# A minibinder against ribosome maturation factor RimM

The target was RimM from the Bacteroidota/Chlorobiota group, a protein that helps assemble the small ribosomal subunit.

Target sequence: MPLSLDEFICIGYTSKTFGNKGFIKVEPLTDFPERFKVLKRVFLFDEVTNKFKRCDGESLEFIVSEISITPESKIRISFKGFSTLNAAEELVGLFIFIPESEKWKRPDDSYYNYEMIGLKVINGNEEIGTITGIENYGSDNLFKVLLNGTNTEILIPDRAEFVYEVNLEKGFIRVELIEGFL

Starting binder, 63 residues: MRRVLRRLRRVLPRYIDAIYEEYRRRPDRSEGSFLELARIYLSRFLQLKRAFMRDQFVYKIRR

This is the structural model for those sequences.
């Protein structure tokens, strides 16, 4: 097992026990909390000791026994061999890690932020700029676009009435902007 | 992303407490000894932050 976090991603944090059957409340630290439904095994990391928790003296893998996700997106997890309150208490206050190779495959028609940066922006048939970042001010995400031949950046909402196509293979997004938007 | 930033902010006080607890147990308690601990924990924090950020910021196109 690696001593470094560089090959792992953090998807959650065990915040406190729930009930007396070994369930633990999870604070999700991922944009895709539904990924918890399909987890088979995780690694639990103690940030203060800088060590992965050992499951049984030699294993660092915690096998998922049961996962519950409420309509309010509250996540509760239990692990094989940790089915009592006392056992669950040993696993509170730890970060939930999985190998980076097992990160959640994005749903159809979704993309990682880093995949969007650098894409060309085509308005109708005209290339108008390049995505330089993504911002969020509390509702929709906004593409920050540096207009070709300028130092001007604009914000294009990531909404269906503006964005019609995302093509990572050819490196562009296609938008349709109303007059005055630019 | 708000949850990640909030959780990261909660790590810092724990690291500060851990630095002082470790420093208190050291026999020399010099300024150099404190700075060494601060460097170690900064390295740990940056490593943890990278692990958080590797799985963030996915946009959905609803089409």
């Amino acid at each position: 097992m690696p001593l470094s976090l560089d090959e792992f991603i953090c998807i959650g944090y065990t915040s406190k026990t729930f009930g007396n059957k070994g369930f633990i409340k999870v604070e999700p630290l991922t944009d895709f909390p539904e990924r918890f439904k399909v987890l088979k095994r995780v690694f639990l990391f103690d940030e203060v000791t800088n060590k992965f928790k050992r499951c049984d003296g030699e294993s660092l893998e915690f096998i998922v026994s049961e996962i519950s996700i409420t309509p309010e997106s509250k996540i509760r997890i239990s692990f094989k061999g940790f089915s009592t309150l006392n056992a669950a208490e040993e696993l509170v206050g730890l970060f939930i890690f999985i190998p980076e190779s097992e990160k959640w495959k994005r749903p159809d028609d979704s993309y990682y932020n880093y995949e969007m940066i650098g894409l060309k922006v085509i308005n109708g048939n005209e290339e108008i700029g390049t995505i330089t970042g993504i911002e969020n001010y509390g509702s929709d995400n906004l593409f920050k676009v540096l207009l070709n031949g300028t130092n001007t950046e604009i914000l294009i909402p990531d909404r269906a009435e503006f964005v019609y196509e995302v093509n990572l293979e050819k490196g562009f997004i296609r938008v349709e902007l109303i007059e005055g938007f630019l | 992303m708000r949850r990640v930033l909030r959780r990261l902010r909660r790590v810092l006080p724990r690291y500060i407490d851990a630095i002082y607890e470790e420093y208190r147990r050291r026999p020399d308690r010099s300024e150099g000894s404190f700075l060494e601990l601060a460097r170690i924990y900064l390295s740990r924090f940056l490593q943890l932050k990278r692990a958080f950020m590797r799985d963030q910021f996915v946009y959905k196109i609803r089409r």

The site centred on a hydrophobic patch formed by target Cys10, Leu29, Phe95 and Phe97, bordered by acidic Asp6, Glu27 and Glu47. Two binder helices covered it, while a short strand and C-terminal tail reached toward target Tyr111. All structures and effects below were predicted, with no binding measurements involved. Each variant was compared with the template, the best design up to that point.

## The C-terminal segment and helix 2

K60L left predicted affinity essentially unchanged. In the binder's tail, Lys60 had only grazed target Asp109 and Asp158, whereas leucine rested against Ser110. One peripheral contact seemed as good as the other, and lysine stayed.

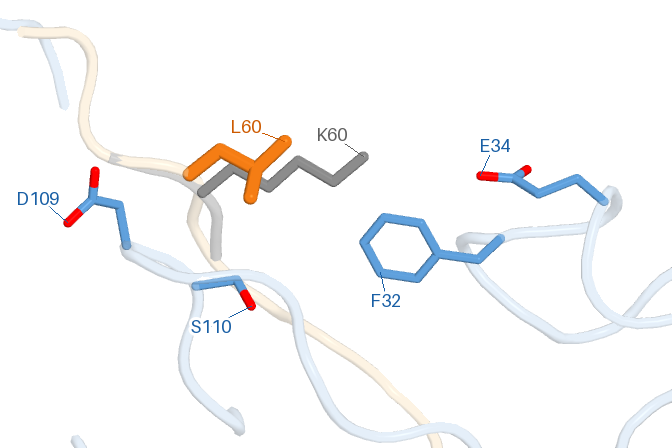
K60L beside target Phe32, Asp109 and Ser110, with the old side chain gray, the new one orange and target residues blue. Each close-up shows one of several predicted models, with close polar atoms joined by dashes; the text goes by what most predictions agree on, which may be fewer bonds.

R54T was predicted to impair binding. From helix 2, Arg54 had hydrogen-bonded to the backbone of target Leu5 and Phe8 and lain against Asp6 and Ile9. The variant could not be placed reliably, but threonine was probably too short to reach those backbone groups.

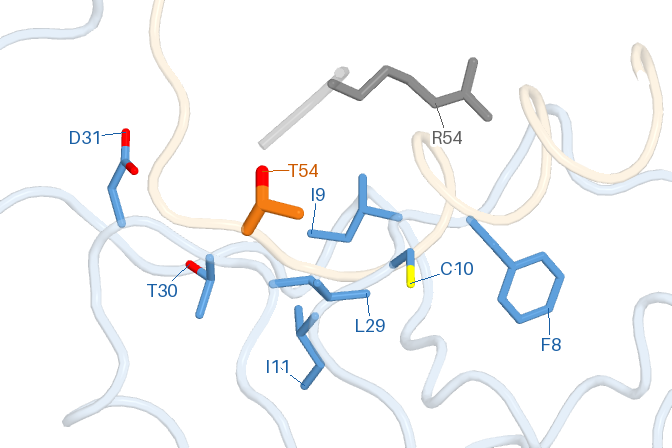
R54T laid onto the template's pose, near target Phe8, Ile9 and Cys10.

With Y59W, computed binding held about level. Tyr59, in the binder's strand, had scarcely met the target. Tryptophan lay against target Ile134, Leu142 and Phe143, among others, and hydrogen-bonded to Asn113, while its backbone paired with Tyr111. These additions did not explain the flat result, and the substitution was dropped.

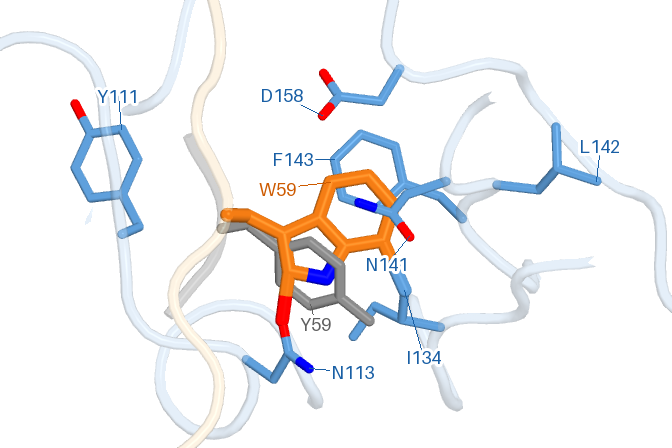
Y59W among target Tyr111, Asn113, Ile134, Leu142 and Phe143.

## Helix 1 and the tail

R7M increased predicted affinity sharply. Arg7, in helix 1, had formed a salt bridge with target Glu27 while lying across Tyr13, Leu29 and Phe95. Methionine kept that packing, binder Arg10 took over Glu27, and binder Arg3 paired with target Asp31. The likely benefit was a flexible, uncharged chain on the hydrophobic patch, with charge pairing left to the rim. This variant became the template.

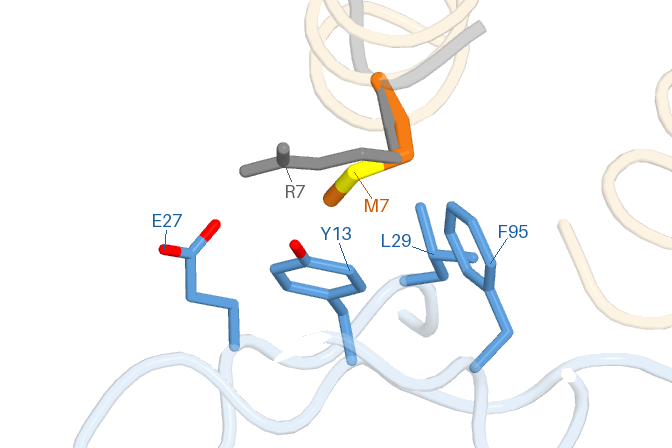
R7M with target Tyr13, Glu27, Leu29 and Phe95.

Q47A+Q56N+K60L ranked lower. Binder Ala47 still touched target Leu5, and binder Asn56 kept the hydrogen bond to the target's Leu29 backbone. Leu60 exchanged target Asp109 for Phe32 and Ser110. Elsewhere, binder Arg14 and Tyr15 lost hydrogen bonds to target Tyr13 and Glu47, and binder Val58 left Tyr111. Those indirect losses may have mattered, but could not be traced to one substitution.

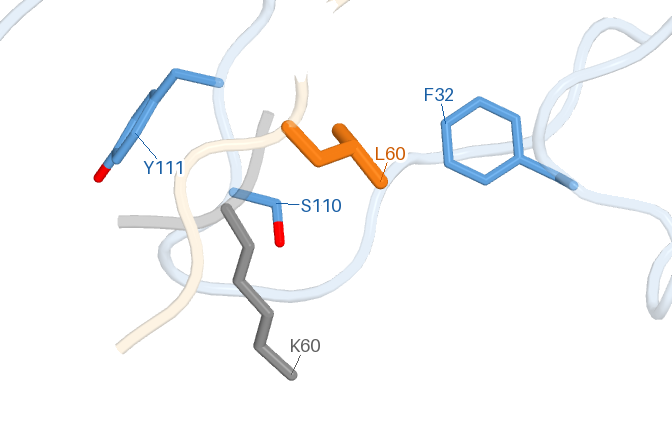
K60L near target Phe32, Ser110 and Tyr111, with the old binder laid onto the new pose.

The predicted effect of I61Y was roughly neutral. Binder Ile61 had packed against target Val163 and Val166 and made a backbone hydrogen bond with Asp109. Tyrosine merely brushed Asp109, and binder Val58 lost target Tyr111 and Tyr112. The contacts did not show why this cost so little, and the template kept isoleucine.

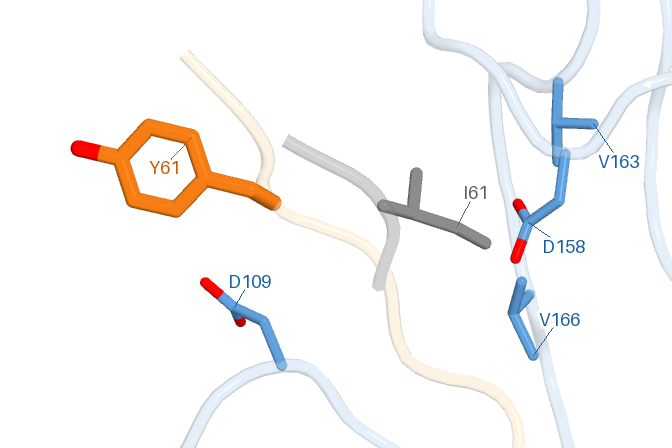
I61Y near target Asp109, Asp158, Val163 and Val166.

Computed binding went down steeply with M7Y+R10W+V58L+R63M, and no dependable complex emerged. Two large rings in helix 1 may have crowded the surface at target Tyr13, and tryptophan could not replace Arg10's salt bridge to target Glu27. Binder Val58 had also packed against the target's aromatic Phe32, Tyr111 and Tyr112, whereas Arg63 had been marginal.

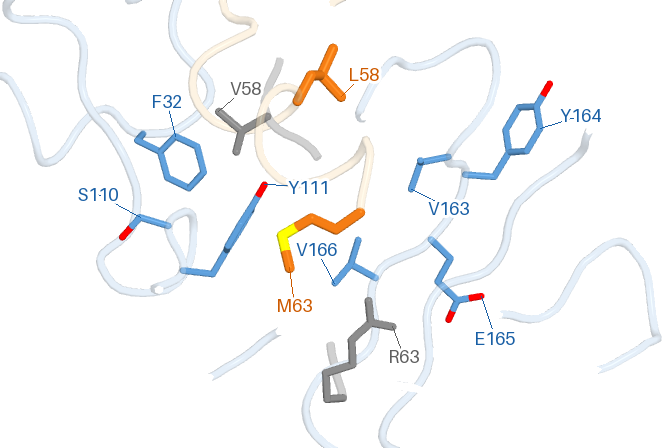
V58L and R63M with target Phe32, Tyr111 and Val163 through Val166.

R44K+Y59R+I61M had a strongly negative predicted effect. In the template, binder Arg44 touched target Asn50, Tyr59 lay against Asn113, Ile134 and Asn141, and Ile61 met Val163 and Val166. The variant's position was uncertain. Putting a charge beside target Ile134 was one possible cause, though no substitution was tested alone.

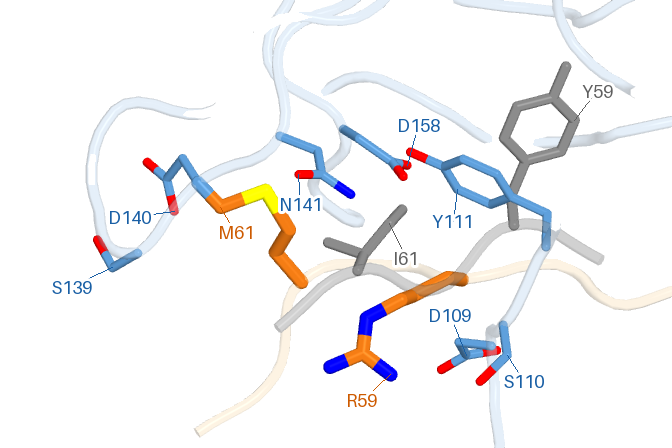
Y59R and I61M near target Asp109, Tyr111, Asn141 and Asp158.

## The charged rim

R10Y+R50S+R62Y+R63E ranked far lower. Binder Tyr10 packed against target Tyr13, Glu27 and Phe95 but could form no salt bridge, and Ser50 gave up the one to target Asp6. Tail positions 62 and 63 still made little or no contact. The binder shifted, pulling its Met7 off target Tyr13 and Leu29, which suggested that the rim's charge pairs had helped hold the helices in register.

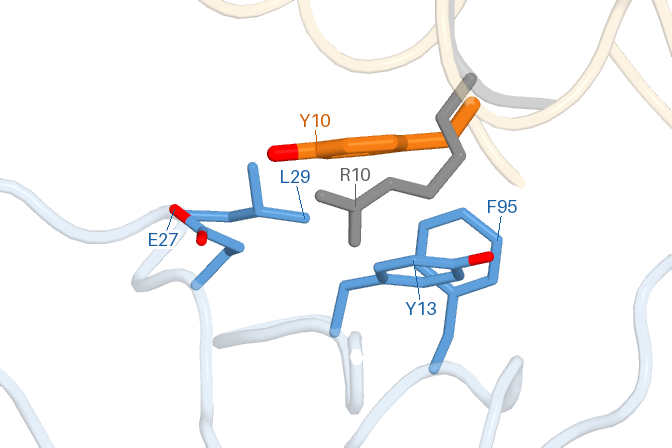
R10Y with target Tyr13, Glu27, Leu29 and Phe95, the old binder laid onto the new pose.

Predicted affinity decreased greatly with Y15K+Q47H+I61R, whose placement was unresolved. Binder Tyr15 had lain against target Glu47 and hydrogen-bonded to its backbone, and Gln47 had touched target Leu5. Losing the ring at 15, or bringing arginine to target Val163 and Val166 where Ile61 had sat, could each have contributed.

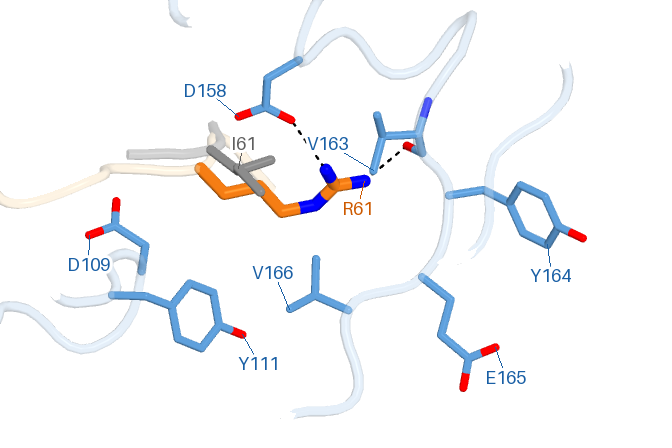
I61R near target Asp109, Asp158, Val163 and Val166.

R10K+F52H+Q56E+V58L was predicted to impair binding severely and gave no credible pose. Lysine preserved the charge facing target Glu27, but histidine brought polarity where binder Phe52 had covered target Cys10, Leu29 and Phe95. Glutamate lacked the amide with which Gln56 presumably bonded to the target's Leu29 backbone. Leucine also reshaped the strand residue facing target Tyr111, so the cause remained open.

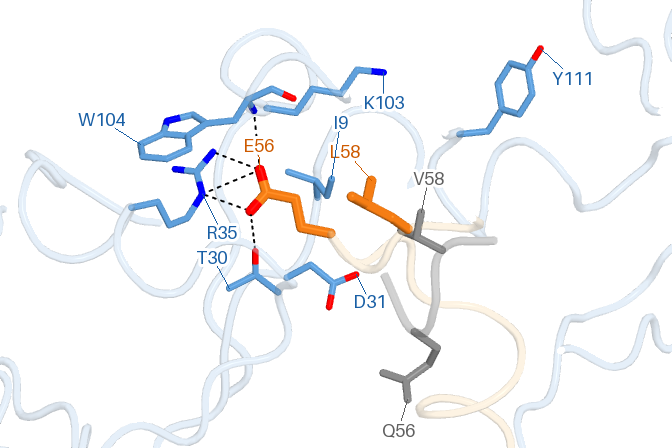
V58L and Q56E with target Thr30, Asp31, Arg35 and Tyr111.

## Helix 2 and the adjoining strand

Q47A+R54K+D55A ranked higher and became the template. Binder Ala47 retained target Leu5. Lys54 replaced arginine's backbone bonds to target Leu5 and Phe8 with one to Asp6, stayed against Ile9 and added a salt bridge to Glu100. Ala55 surrendered aspartate's salt bridge with target Arg35, but settled against Thr30 and made backbone hydrogen bonds to Thr30 and Asp31. A smaller residue plausibly let the helix end sit closer, although the gain belonged to the set.

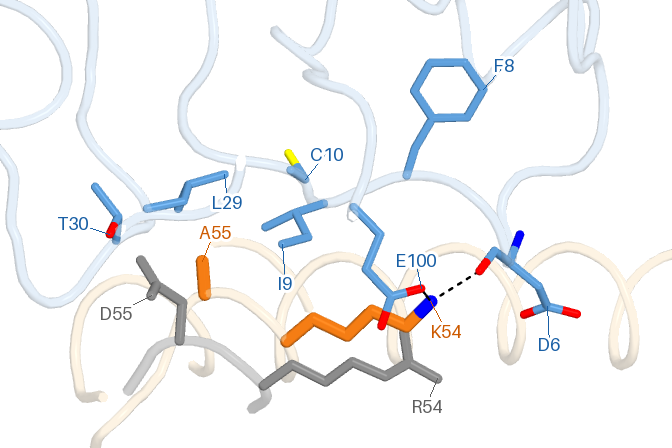
R54K and D55A with target Asp6, Phe8, Ile9, Thr30 and Glu100.

For R14K+L48F+Y59T the predicted effect was strongly negative, with no trustworthy structure. Binder Leu48 had fitted against target Phe45, Phe95 and Phe97, where a rigid ring may have been too bulky. Lysine might also have weakened Arg14's salt bridge to target Glu47, while Tyr59 had made only glancing contact in this template.

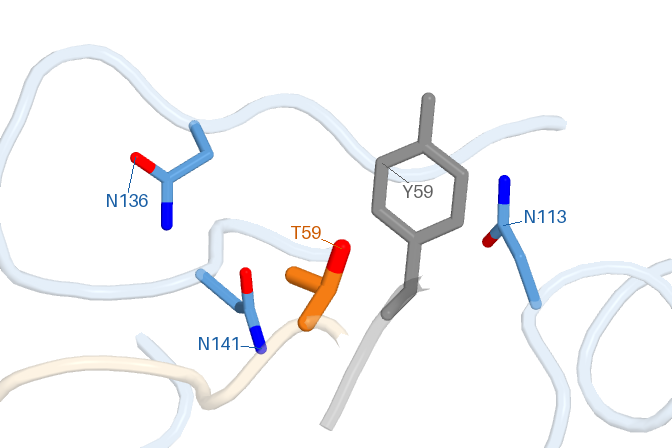
Y59T laid onto the template's pose, near target Asn113, Asn136 and Asn141.

F52T alone sent computed binding far down. Binder Phe52 had covered target Cys10, Leu29 and Phe95 at the centre of the patch. Although the variant could not be positioned with certainty, small, polar threonine probably left a gap and placed a hydroxyl in nonpolar surroundings.

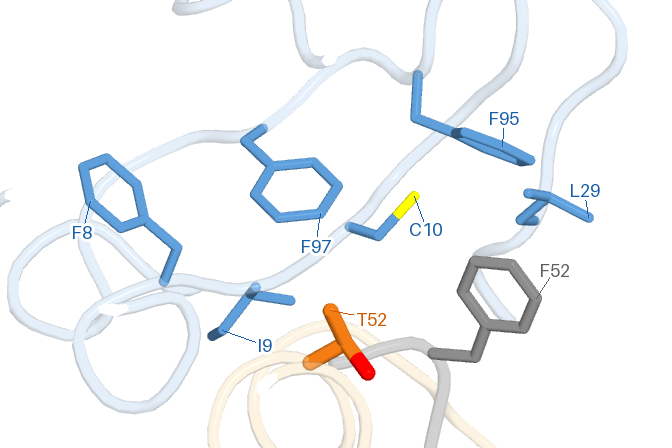
F52T laid onto the template's pose, with target Cys10, Leu29, Phe95 and Phe97.

R44F+F57W+R63T decreased predicted affinity substantially. Binder Phe44 touched target Asn50, as arginine had. Trp57 kept the strand's contacts with target Asp31 and Phe32 and added a hydrogen bond to Asn113, while position 63 stayed peripheral. The contacts offered no explanation, though removing two arginines may have weakened attraction to this acidic target.

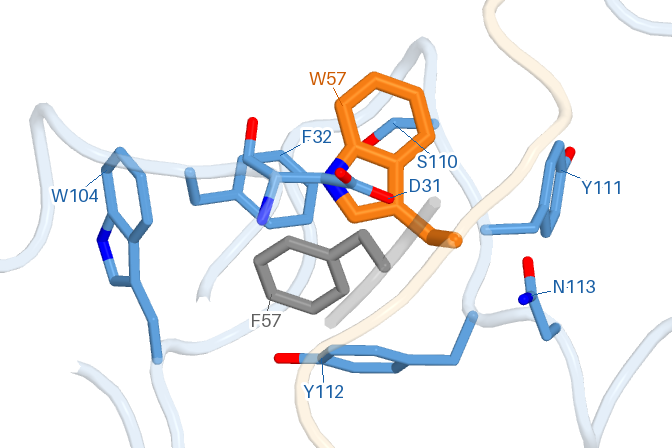
F57W with target Asp31, Phe32, Trp104 and Asn113.

R44A+A51V+R62Q+R63Q also ranked far lower, and its pose was undetermined. Binder Ala51 had sat against target Phe97, close enough for a backbone hydrogen bond with Cys10, and branched valine may have prevented that approach. The other substitutions removed positive charge near target Asn50 and from the loosely engaged tail.

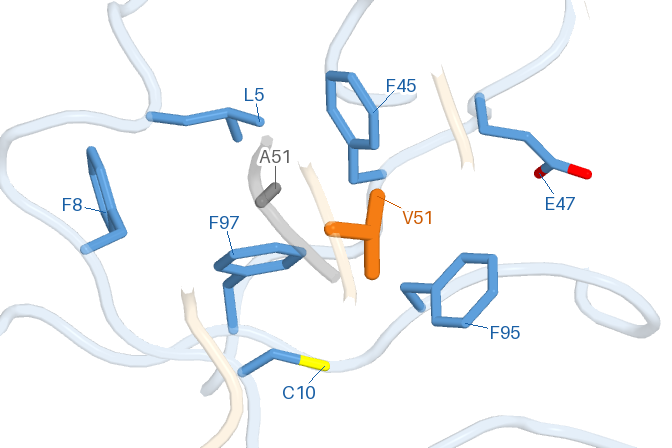
A51V with target Phe8, Cys10, Phe95 and Phe97.

## The hydrophobic patch and its margins

V4A+R9E+F52I+I61Y was predicted to improve binding and became the template. Binder position 4 still only skimmed target Leu29, and position 9 remained off the interface. Ile52 kept target Cys10 and Leu29 but lost Phe95. Tyr61 left isoleucine's partners, target Tyr111 and Phe143, to lie along Asp158, Arg159, Ala160 and Val163, hydrogen-bonding to the Arg159 and Ala160 backbone. Binder Val58 gained backbone pairing with target Tyr111. Since I61Y alone had been neutral earlier, any benefit from it apparently depended on the surrounding sequence.

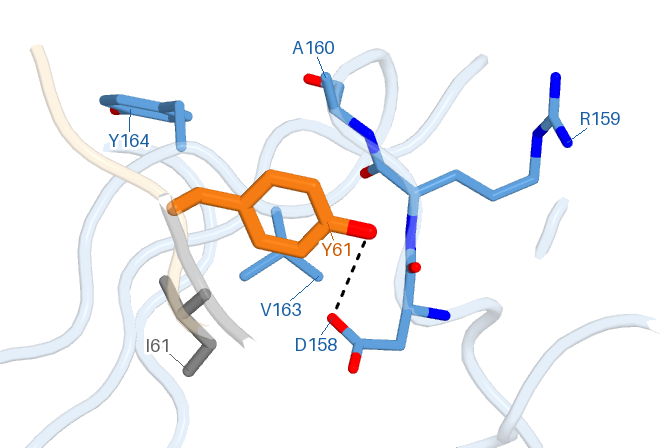
I61Y with target Asp158, Arg159, Ala160 and Val163, the old binder laid onto the new pose.

With M7Q+R14Y+L48Q+K54R, computed binding went down drastically and no reliable pose remained. Glutamines replaced binder Met7 and Leu48, which had both covered target Phe95, and probably suited that nonpolar surface poorly. Tyrosine removed the charge facing target Glu47. Arginine displaced the lysine paired with target Glu100, but had been accommodated at 54 in earlier templates, making it a less likely cause.

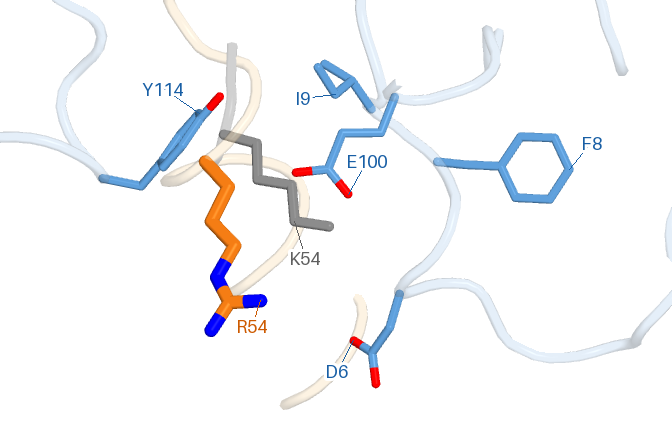
K54R laid onto the template's pose, near target Asp6, Phe8, Ile9 and Glu100.

## The whole interface

The best design carried V4A+R7M+R9E+Q47A+F52I+R54K+D55A+I61Y. It ranked far higher than the starting binder, and its interface was predicted with confidence.

Final binder: MRRALRMLERVLPRYIDAIYEEYRRRPDRSEGSFLELARIYLSRFLALKRAIMKAQFVYKYRR

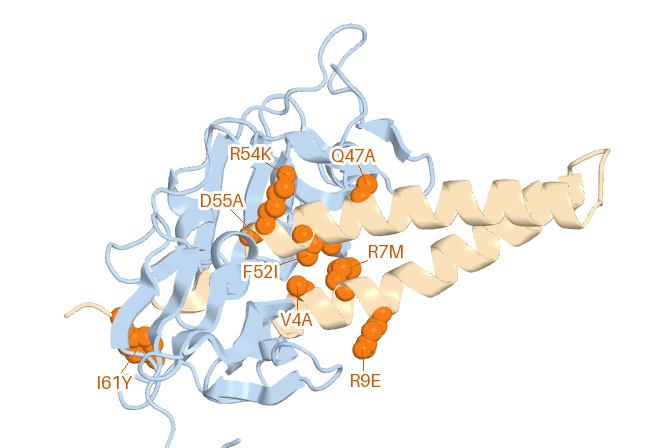
The final complex, with the target pale blue, the binder pale orange and side chains differing from the start as orange spheres.

The predictions favored nonpolar cover for target Cys10, Leu29, Phe95 and Phe97: methionine at binder position 7, leucine at 48, and phenylalanine or isoleucine at 52. Single substitutions supported this at 7 and 52. Small alanines at 51 and 55 accompanied close backbone contact with target Cys10, Thr30 and Asp31.

Around that core, the favored binder residues were long and basic: Arg10 for target Glu27, Arg14 for Glu47, Arg50 for Asp6, and Lys54 for Glu100 and the backbone at Asp6 and Phe8. Binder Phe57, Val58 and Tyr61 extended the interface over target Phe32, Tyr111 and the loop around Ala160, although extra contacts in this region did not reliably raise predicted affinity.

The clearest things to avoid were arginine at binder position 7 and a short polar residue at 52 or 54. On the weaker evidence of combined substitutions, the predictions also disfavored added bulk at 48 or 51 and the loss of positive charge facing the acidic rim.